A histidine on one helix of a bacterial YbjN domain-containing protein marked the site addressed here, which extended across neighbouring strands and loops. The binder was an antibody Fv with a heavy chain (HC) and a light chain (LC), each numbered sequentially. All structures and binding outcomes came from computational prediction, not measurement.

Target: MSRTVEDVERYLAQLDRTFENDGGTFLLTGREGTPPIALRVDPPVVAVRVAIGPVPSDEAHQLRVLRRLLEYNATDLLHASYGIEDRTIVLSAGLVLDNLDANELEATLADIDLALARHVPTLHDMALH

Starting Fv: VH: DVQLQESGPSLVKPSQTLSLTCSVTGDFIGWDYVSWIRKFPGNRLEYMGFVLEFGISYYNPSLKSRISITRDTSKNQYYLDLNSVTTEDTATYYCANYALDYWGQGTLVTVSA VL: DIVLTQSPATLSVTPGNSVSLSCRASQSVKSSLHWYQQKSHESPRLLIKYTNKLASGIPSRFSGSGSGTDFTLSINSVETEDFGMYFCQQSKQLQRTFGGGTKLEIK

Co-folded model of the target and the binder:
């Protein structure tokens, strides 16, 4: 059974997430001190994205940050992954609407919450120093 | 450090569009998003909204029909457009980062015939 | 919208004395309550984030407490540079809102 925008909204409420819904685009408040999470219901999928920050312009910093992103993808993330879109570092995930349940959404959001809490401070520091 | 600076006209006529630019310098603002806030005469602060990557913006529901917030990442500039202004839109306009811990200097915009 | 009500509207104090400013939210904001100072002709300055976390560069005489709907900003031994407006702000919702402010003035 393919889930609807209303089903996804119900799941987010069950997970005690604070959000705004605009026609199937959900904007979730992040956990304390983290950026907002964008979640778009775009049948047949739900796309989840967080813009983390720009790829560093300094080559040495860029190399360190990009290597770390690949390491995080391999070791720390189960449902989400880092990538680059238009020189922006993005953490993203996709879920299929067919038979989607709250547990699958919860697991994906947990990956993102963990990444934002654990990875972003380190990445930010590496981009500077 | 991060620095934000608002620019644009200080006087706008009723029914026109108020257009402001926020210019951002420093390495850290790219890891954050720009918000627009205004302060009315009488010290009332109002959050207006922010712009996110991926073509997504958040707007204060009271302004949603009249407001547009956009960005040009290549220039580190963020834009506020407020359509159909009235004298009630007279305020000091600020840009700030998403967490609201870095603010611009503010620019007073007067809406007057 | 979450309404933030600050009290008192004006607080007169002699430098050296301590004060407390109140902010009450119309519904729980958990810990997502922040405090700002704004002096004449200046931009707002973050003092306290997330109820009780001192912002960078802010003197330790500033502190925050509370939870849910009731929050307090405390200033120990007010200095002459502390006079001005103080605002609370919630970030529990995407529609952030500010309190009406408390004016701290010399007695």
């Amino acid at each position: 059974m393919s889930r609807t925008v209303e089903d996804v909204e119900r799941y987010l409420a069950q997970l005690d997430r604070t959000f705004e819904n605009d026609g199937g685009t959900f904007l979730l408040t992040g956990r304390e001190g983290t950026p907002p999470i964008a979640l778009r219901v775009d049948p047949p999928v739900v796309a989840v994205r967080v813009a983390i920050g720009p790829v560093p312009s300094d080559e040495a910093h860029q190399l360190r940050v990009l290597r770390r992103l690949l390491e995080y993808n391999a070791t720390d993330l189960l449902h989400a992954s880092y990538g680059i879109e238009d020189r922006t570092i993005v953490l993203s995930a996709g879920l299929v609407l067919d038979n989607l349940d709250a547990n699958e959404l919860e697991a994906t959001l947990a990956d993102i919450d963990l990444a934002l809490a654990r990875h972003v401070p380190t990445l930010h520091d590496m981009a500077l120093h | 450090d991060v620095q934000l600076q608002e620019s644009g006209p200080s006087l706008v006529k009723p029914s026109q569009t108020l257009s402001l630019t926020c210019s951002v310098t420093g390495d850290f603002i790219g890891w954050d998003y720009v918000s627009w806030i205004r302060k009315f005469p009488g010290n009332r602060l109002e959050y207006m909204g922010f712009v996110l990557e991926f073509g997504i913006s958040y707007y204060n529901p009271s302004l949603k029909s009249r407001i547009s917030i956009t960005r040009d990442t290549s220039k580190n500039q963020y834009y506020l457009d407020l359509n159909s202004v009235t004298t009630e839109d007279t305020a000091t306009y600020y840009c700030a980062n998403y967490a609201l811990d870095y603010w611009g200097q503010g620019t007073l915009v007067t809406v007057s015939a | 919208d979450i309404v933030l009500t600050q009290s008192p509207a004006t607080l007169s104090v002699t430098p050296g004395n301590s004060v407390s400013l109140s902010c009450r939210a119309s519904q729980s904001v958990k810990s997502s309550l922040h405090w700002y100072q704004q002096k004449s002709h200046e931009s707002p300055r973050l003092l306290i984030k997330y109820t009780n976390k001192l912002a960078s560069g802010i003197p330790s005489r500033f502190s925050g407490s509370g939870s849910g709907t009731d929050f307090t900003l405390s200033i120990n031994s007010v200095e002459t540079e502390d006079f001005g407006m103080y605002f609370c702000q919630q970030s529990k919702q995407l529609q952030r809102t500010f309190g009406g402010g408390t004016k701290l003035e010399i007695k």

Each step modified the incumbent, the best design so far, and was compared with it.

## Step 1: Three CDRs

HC F28R/I56E was combined with LC L94V. F28 had no steady contact, I56 touched target T25, and L94 lay against target E20, L27 and T29. Predicted affinity decreased sharply. R28 reached target H124, but E56 only grazed R40 and V94 kept just L27. Reduced nonpolar coverage may have contributed.

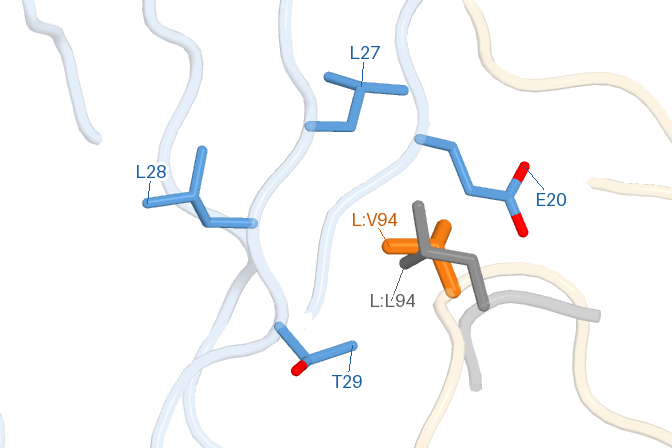
LC L94V near target E20, L27, L28 and T29, with the old side chain gray, the new one orange and the target blue. Throughout, dashed lines are the polar contacts of just the one model drawn; a bond that most other predictions lack is treated as absent in the text.

## Step 2: HC 28 and 30

HC F28I/G30K altered CDR-H1, where F28 lacked a stable partner and G30 brushed target G53 and P54. The variant scored below the incumbent. I28 met target H124 and K30 met P54, so the added contacts did not explain the decline.

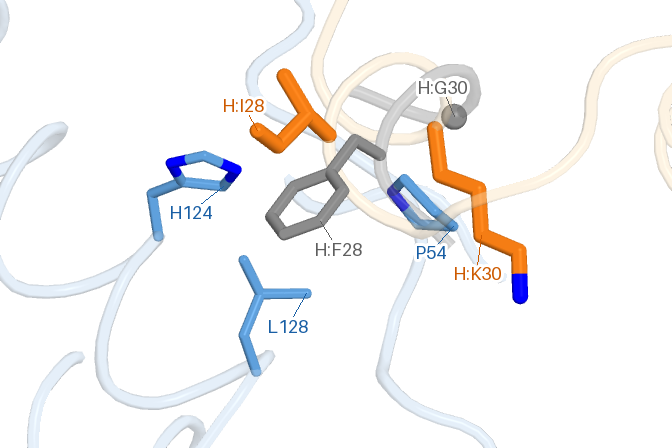
HC F28I/G30K with target P54, H124 and L128.

## Step 3: Two tyrosines

HC Y58I and LC Y50H came next. Y58 touched target E20, while Y50 rested on the E32–G33 loop and hydrogen-bonded to the G33 backbone. The pair was predicted to be very harmful. The Fv could not be placed reliably, suggesting that at least one tyrosine helped anchor it.

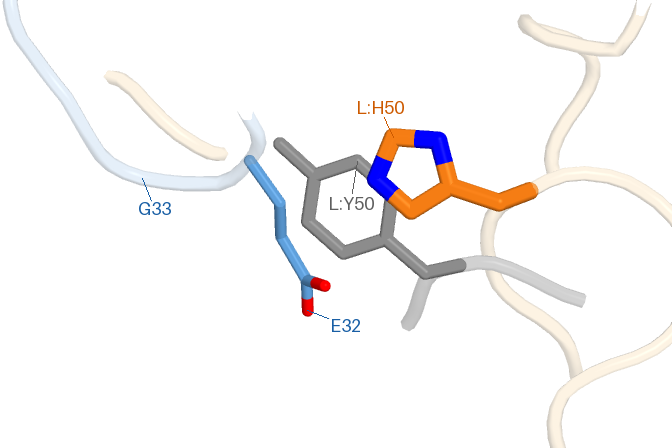
LC Y50H with target E32 and G33.

## Step 4: HC 54 and LC 92

HC F54L accompanied LC K92Y. F54 covered target strand residues R49, A51 and V90, and K92 hydrogen-bonded to target T18. Predicted affinity increased, and this design became the incumbent. L54 settled against target E85, T88 and V90, Y92 lay against T18 and bonded to it through the backbone, and HC I56 gained target A38. Either replacement might have fitted the strands better.

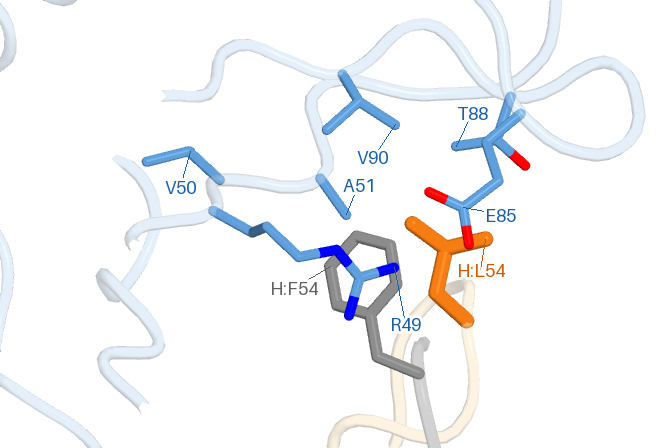
HC F54L with target R49, V50, A51, E85, T88 and V90.

## Step 5: HC 99

HC A99N changed a CDR-H3 alanine with no regular target contact. It was predicted to be helpful and was carried forward. N99 touched target G33 and hydrogen-bonded to its backbone. Glycine leaves its main chain accessible, which probably suited the short amide. Elsewhere, HC D27 gained a backbone bond to target H124, while HC I29 left the helix.

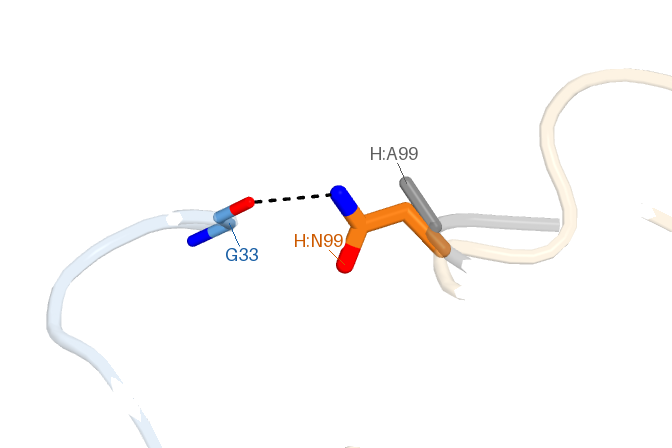
HC A99N with target G33.

## Step 6: HC 31

HC W31Y replaced a tryptophan lying between target I52–P54 and helix residues L123, H124 and A127. The replacement was predicted to impair binding. Y31 touched target P35 and made a backbone bond with I52, but abandoned the helix. The broad indole apparently bridged the two surfaces in a way that a single ring could not.

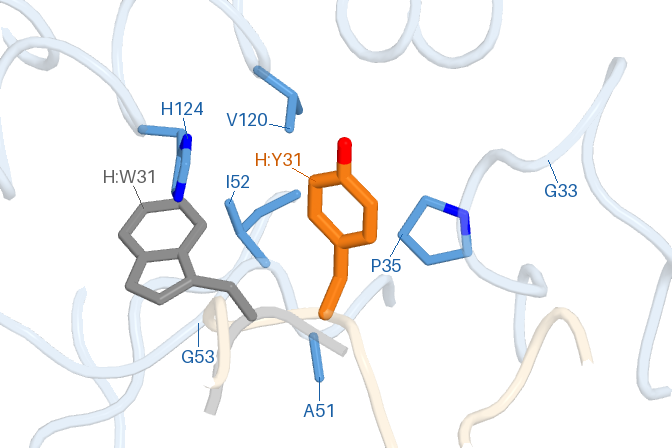
HC W31Y with target G33, P35, A51, I52, G53, V120 and H124.

## Step 7: HC 52 and LC 53

HC L52D was paired with LC K53R. L52 contacted target P36, and K53 formed a salt bridge with target E32. Predicted affinity was essentially unchanged, and the incumbent stayed. D52 only skimmed target A51, while R53 preserved the bridge, as expected of another long cation.

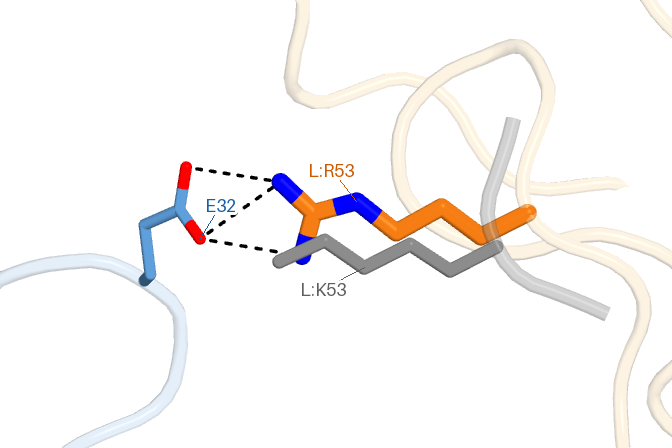
LC K53R with target E32.

## Step 8: LC 31

LC S31T added a methyl group to a CDR-L1 residue without a consistent partner. It was predicted to be harmless but offered no gain and was not kept. T31 also stayed clear of the target, presumably explaining the tie.

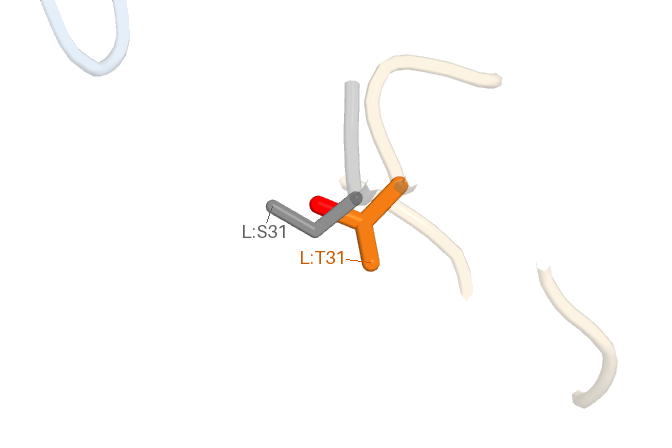
LC S31T, with no target residue near enough to show.

## Step 9: HC 30 and 98

HC G30D/Y98R introduced two charges. G30 grazed target I52–P54, and Y98 leaned on target P36. This design scored below the incumbent. D30 touched P54, and R98 moved to P35 and bonded to the G33 backbone, while HC Y33 lost its bond to target A51. Aromatic rings pair well with proline, so removing one may have been costly.

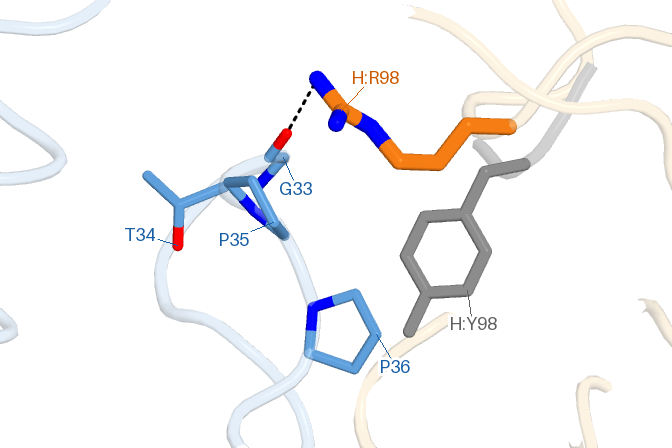
HC Y98R with target G33, T34, P35 and P36.

## Step 10: HC 33 and 53

HC Y33L/E53V substituted aliphatic side chains for Y33, which hydrogen-bonded to the target A51 backbone, and E53, which touched target T88. Predicted affinity decreased. The Fv shifted, placing L33 on target P36 and V53 on A51, and HC W31 lost G53 and P54. The tyrosine hydroxyl may have helped hold CDR-H1 in register.

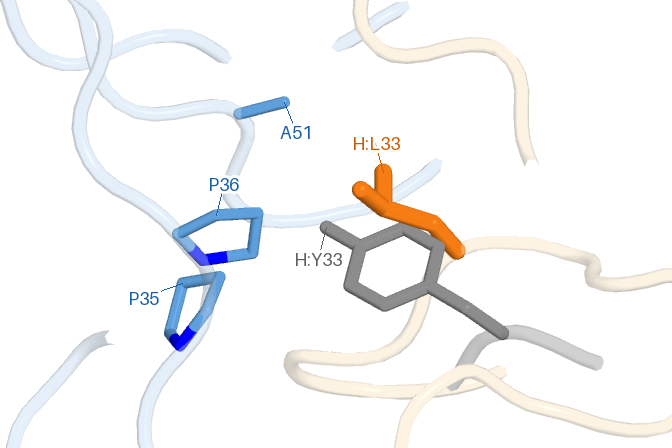
HC Y33L with target P35, P36 and A51.

## Step 11: HC 31, LC 53 and 92

HC W31S joined LC K53H/Y92R. W31 spanned target I52–P54 and the helix, K53 paired with target E32, and Y92 touched target T18. The combination was predicted to impair binding severely. S31 bonded to the target G33 backbone, H53 had no steady partner, and R92 formed a salt bridge with target D16 and bonded to T18. These polar gains probably could not offset the lost indole and E32 bridge.

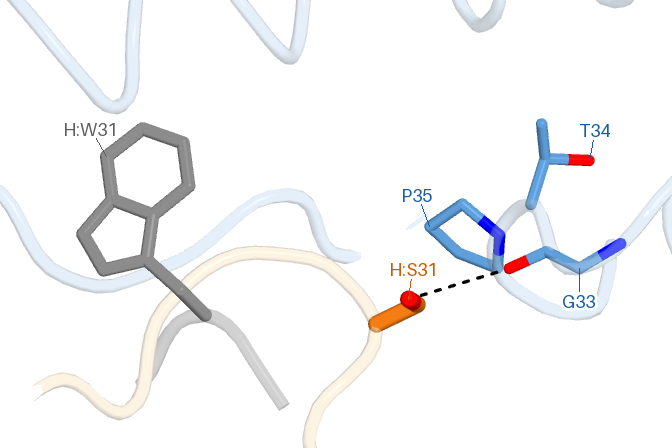
HC W31S with target G33, T34 and P35, the old binder overlaid on the new pose.

## Step 12: HC 31 and LC 30

HC W31G and LC K30L replaced the same tryptophan and a lysine paired with target D16. The variant scored far below the incumbent. Neither new residue held a contact, so the likely cost was the loss of both a large buried surface and a salt bridge.

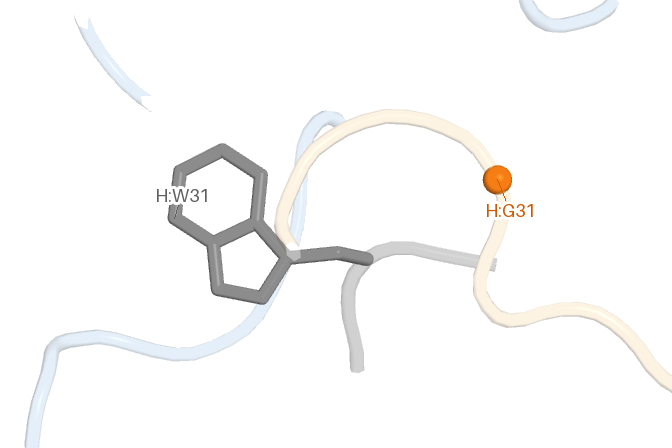
HC W31G, the old binder overlaid on the new pose, with no target residue in range.

## Step 13: HC 28 to 30

HC F28E/I29F/G30L rewrote adjacent residues. F28 had no steady contact, I29 brushed target P54, and G30 grazed I52–P54. The set was predicted to improve binding and became the incumbent. L30 lay against target A127 and L128 and made a backbone bond to H124. E28 only skimmed the helix, and F29 had no stable partner. HC W31 and Y33 gained bonds to the target P54 and I52 backbones, respectively. Leucine plausibly suited the nonpolar helix face, although its effect was not isolated.

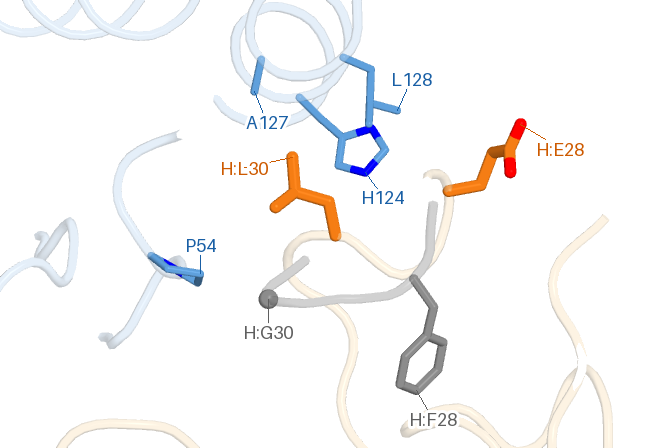
HC F28E/G30L with target P54, H124, A127 and L128, the old binder overlaid on the new pose.

## Step 14: HC 33 and 58, LC 94

HC Y33N/Y58L was combined with LC L94R. Y33 bonded to the target I52 backbone, Y58 touched target E20, and L94 covered E20, L27 and T29. Predicted affinity decreased steeply. N33 lost contact, L58 moved to target L27, and R94 formed a salt bridge with E20 but gave up L27 and T29. The new charge pair apparently could not repay these losses.

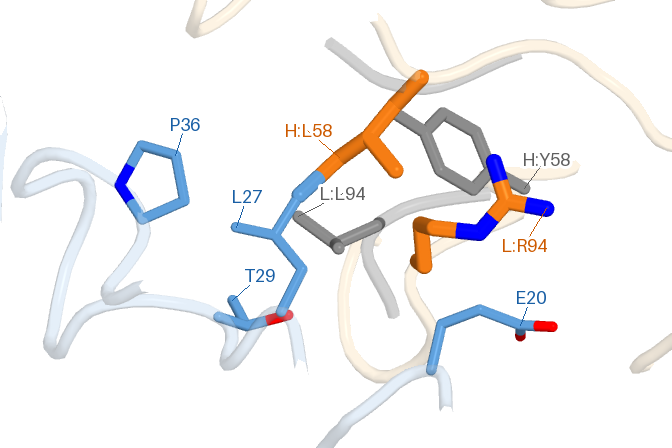
HC Y58L and LC L94R with target E20, L27, T29 and P36.

## Step 15: HC 31, 57 and 58

HC W31Y/S57A/Y58F was tested next. W31 touched target I52–P54, I89 and the helix, now including V120. S57 brushed target L27, and Y58 met E20. The set was predicted to be strongly harmful. A57 and F58 kept their partners, but the pose shifted, Y31 had no steady contact, and HC L30 left target A127 and L128. Given step 6, losing tryptophan was the likeliest cause.

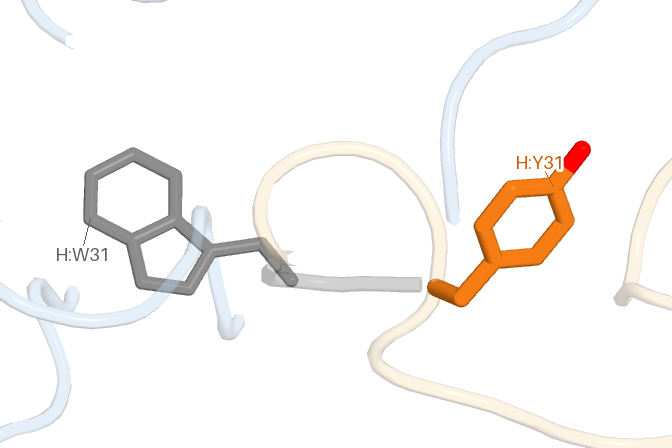
HC W31Y, the old binder overlaid on the new pose, without nearby target residues.

## What the predictions favored

The best design came from step 13 and carried HC F28E/I29F/G30L/F54L/A99N and LC K92Y. It scored far above the start, with a confidently modelled interface.

Final Fv: VH: DVQLQESGPSLVKPSQTLSLTCSVTGDEFLWDYVSWIRKFPGNRLEYMGFVLELGISYYNPSLKSRISITRDTSKNQYYLDLNSVTTEDTATYYCANYNLDYWGQGTLVTVSA VL: DIVLTQSPATLSVTPGNSVSLSCRASQSVKSSLHWYQQKSHESPRLLIKYTNKLASGIPSRFSGSGSGTDFTLSINSVETEDFGMYFCQQSYQLQRTFGGGTKLEIK

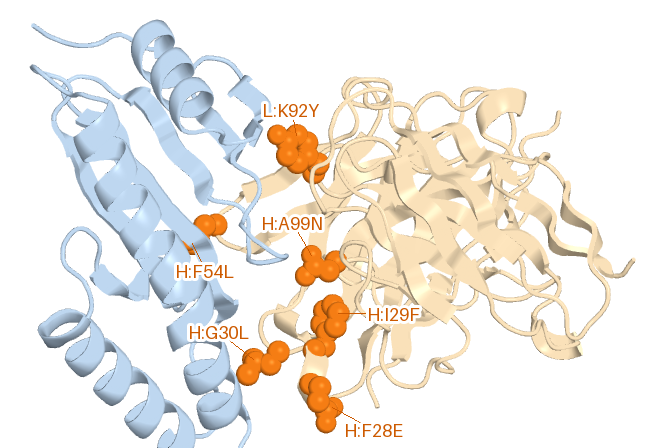
The final complex, with the target pale blue, the binder pale orange and side chains differing from the start as orange spheres.

Above all, the predictions favored tryptophan at HC 31, between target I52–P54 and the H124 helix, and an amide at HC 99 for the target G33 backbone. Less directly, they supported leucines at HC 30, HC 54 and LC 94 for the helix and strand surfaces. Tyrosines were retained at HC 33 and LC 50 for backbone bonds, and at HC 58 and 98 against target E20 and P36. Cations at LC 30 and 53 suited target D16 and E32.

The changes to avoid were shrinking HC W31 and, on the evidence of combined replacements, trading these tyrosines or LC L94 for smaller or charged residues, or removing the LC cations.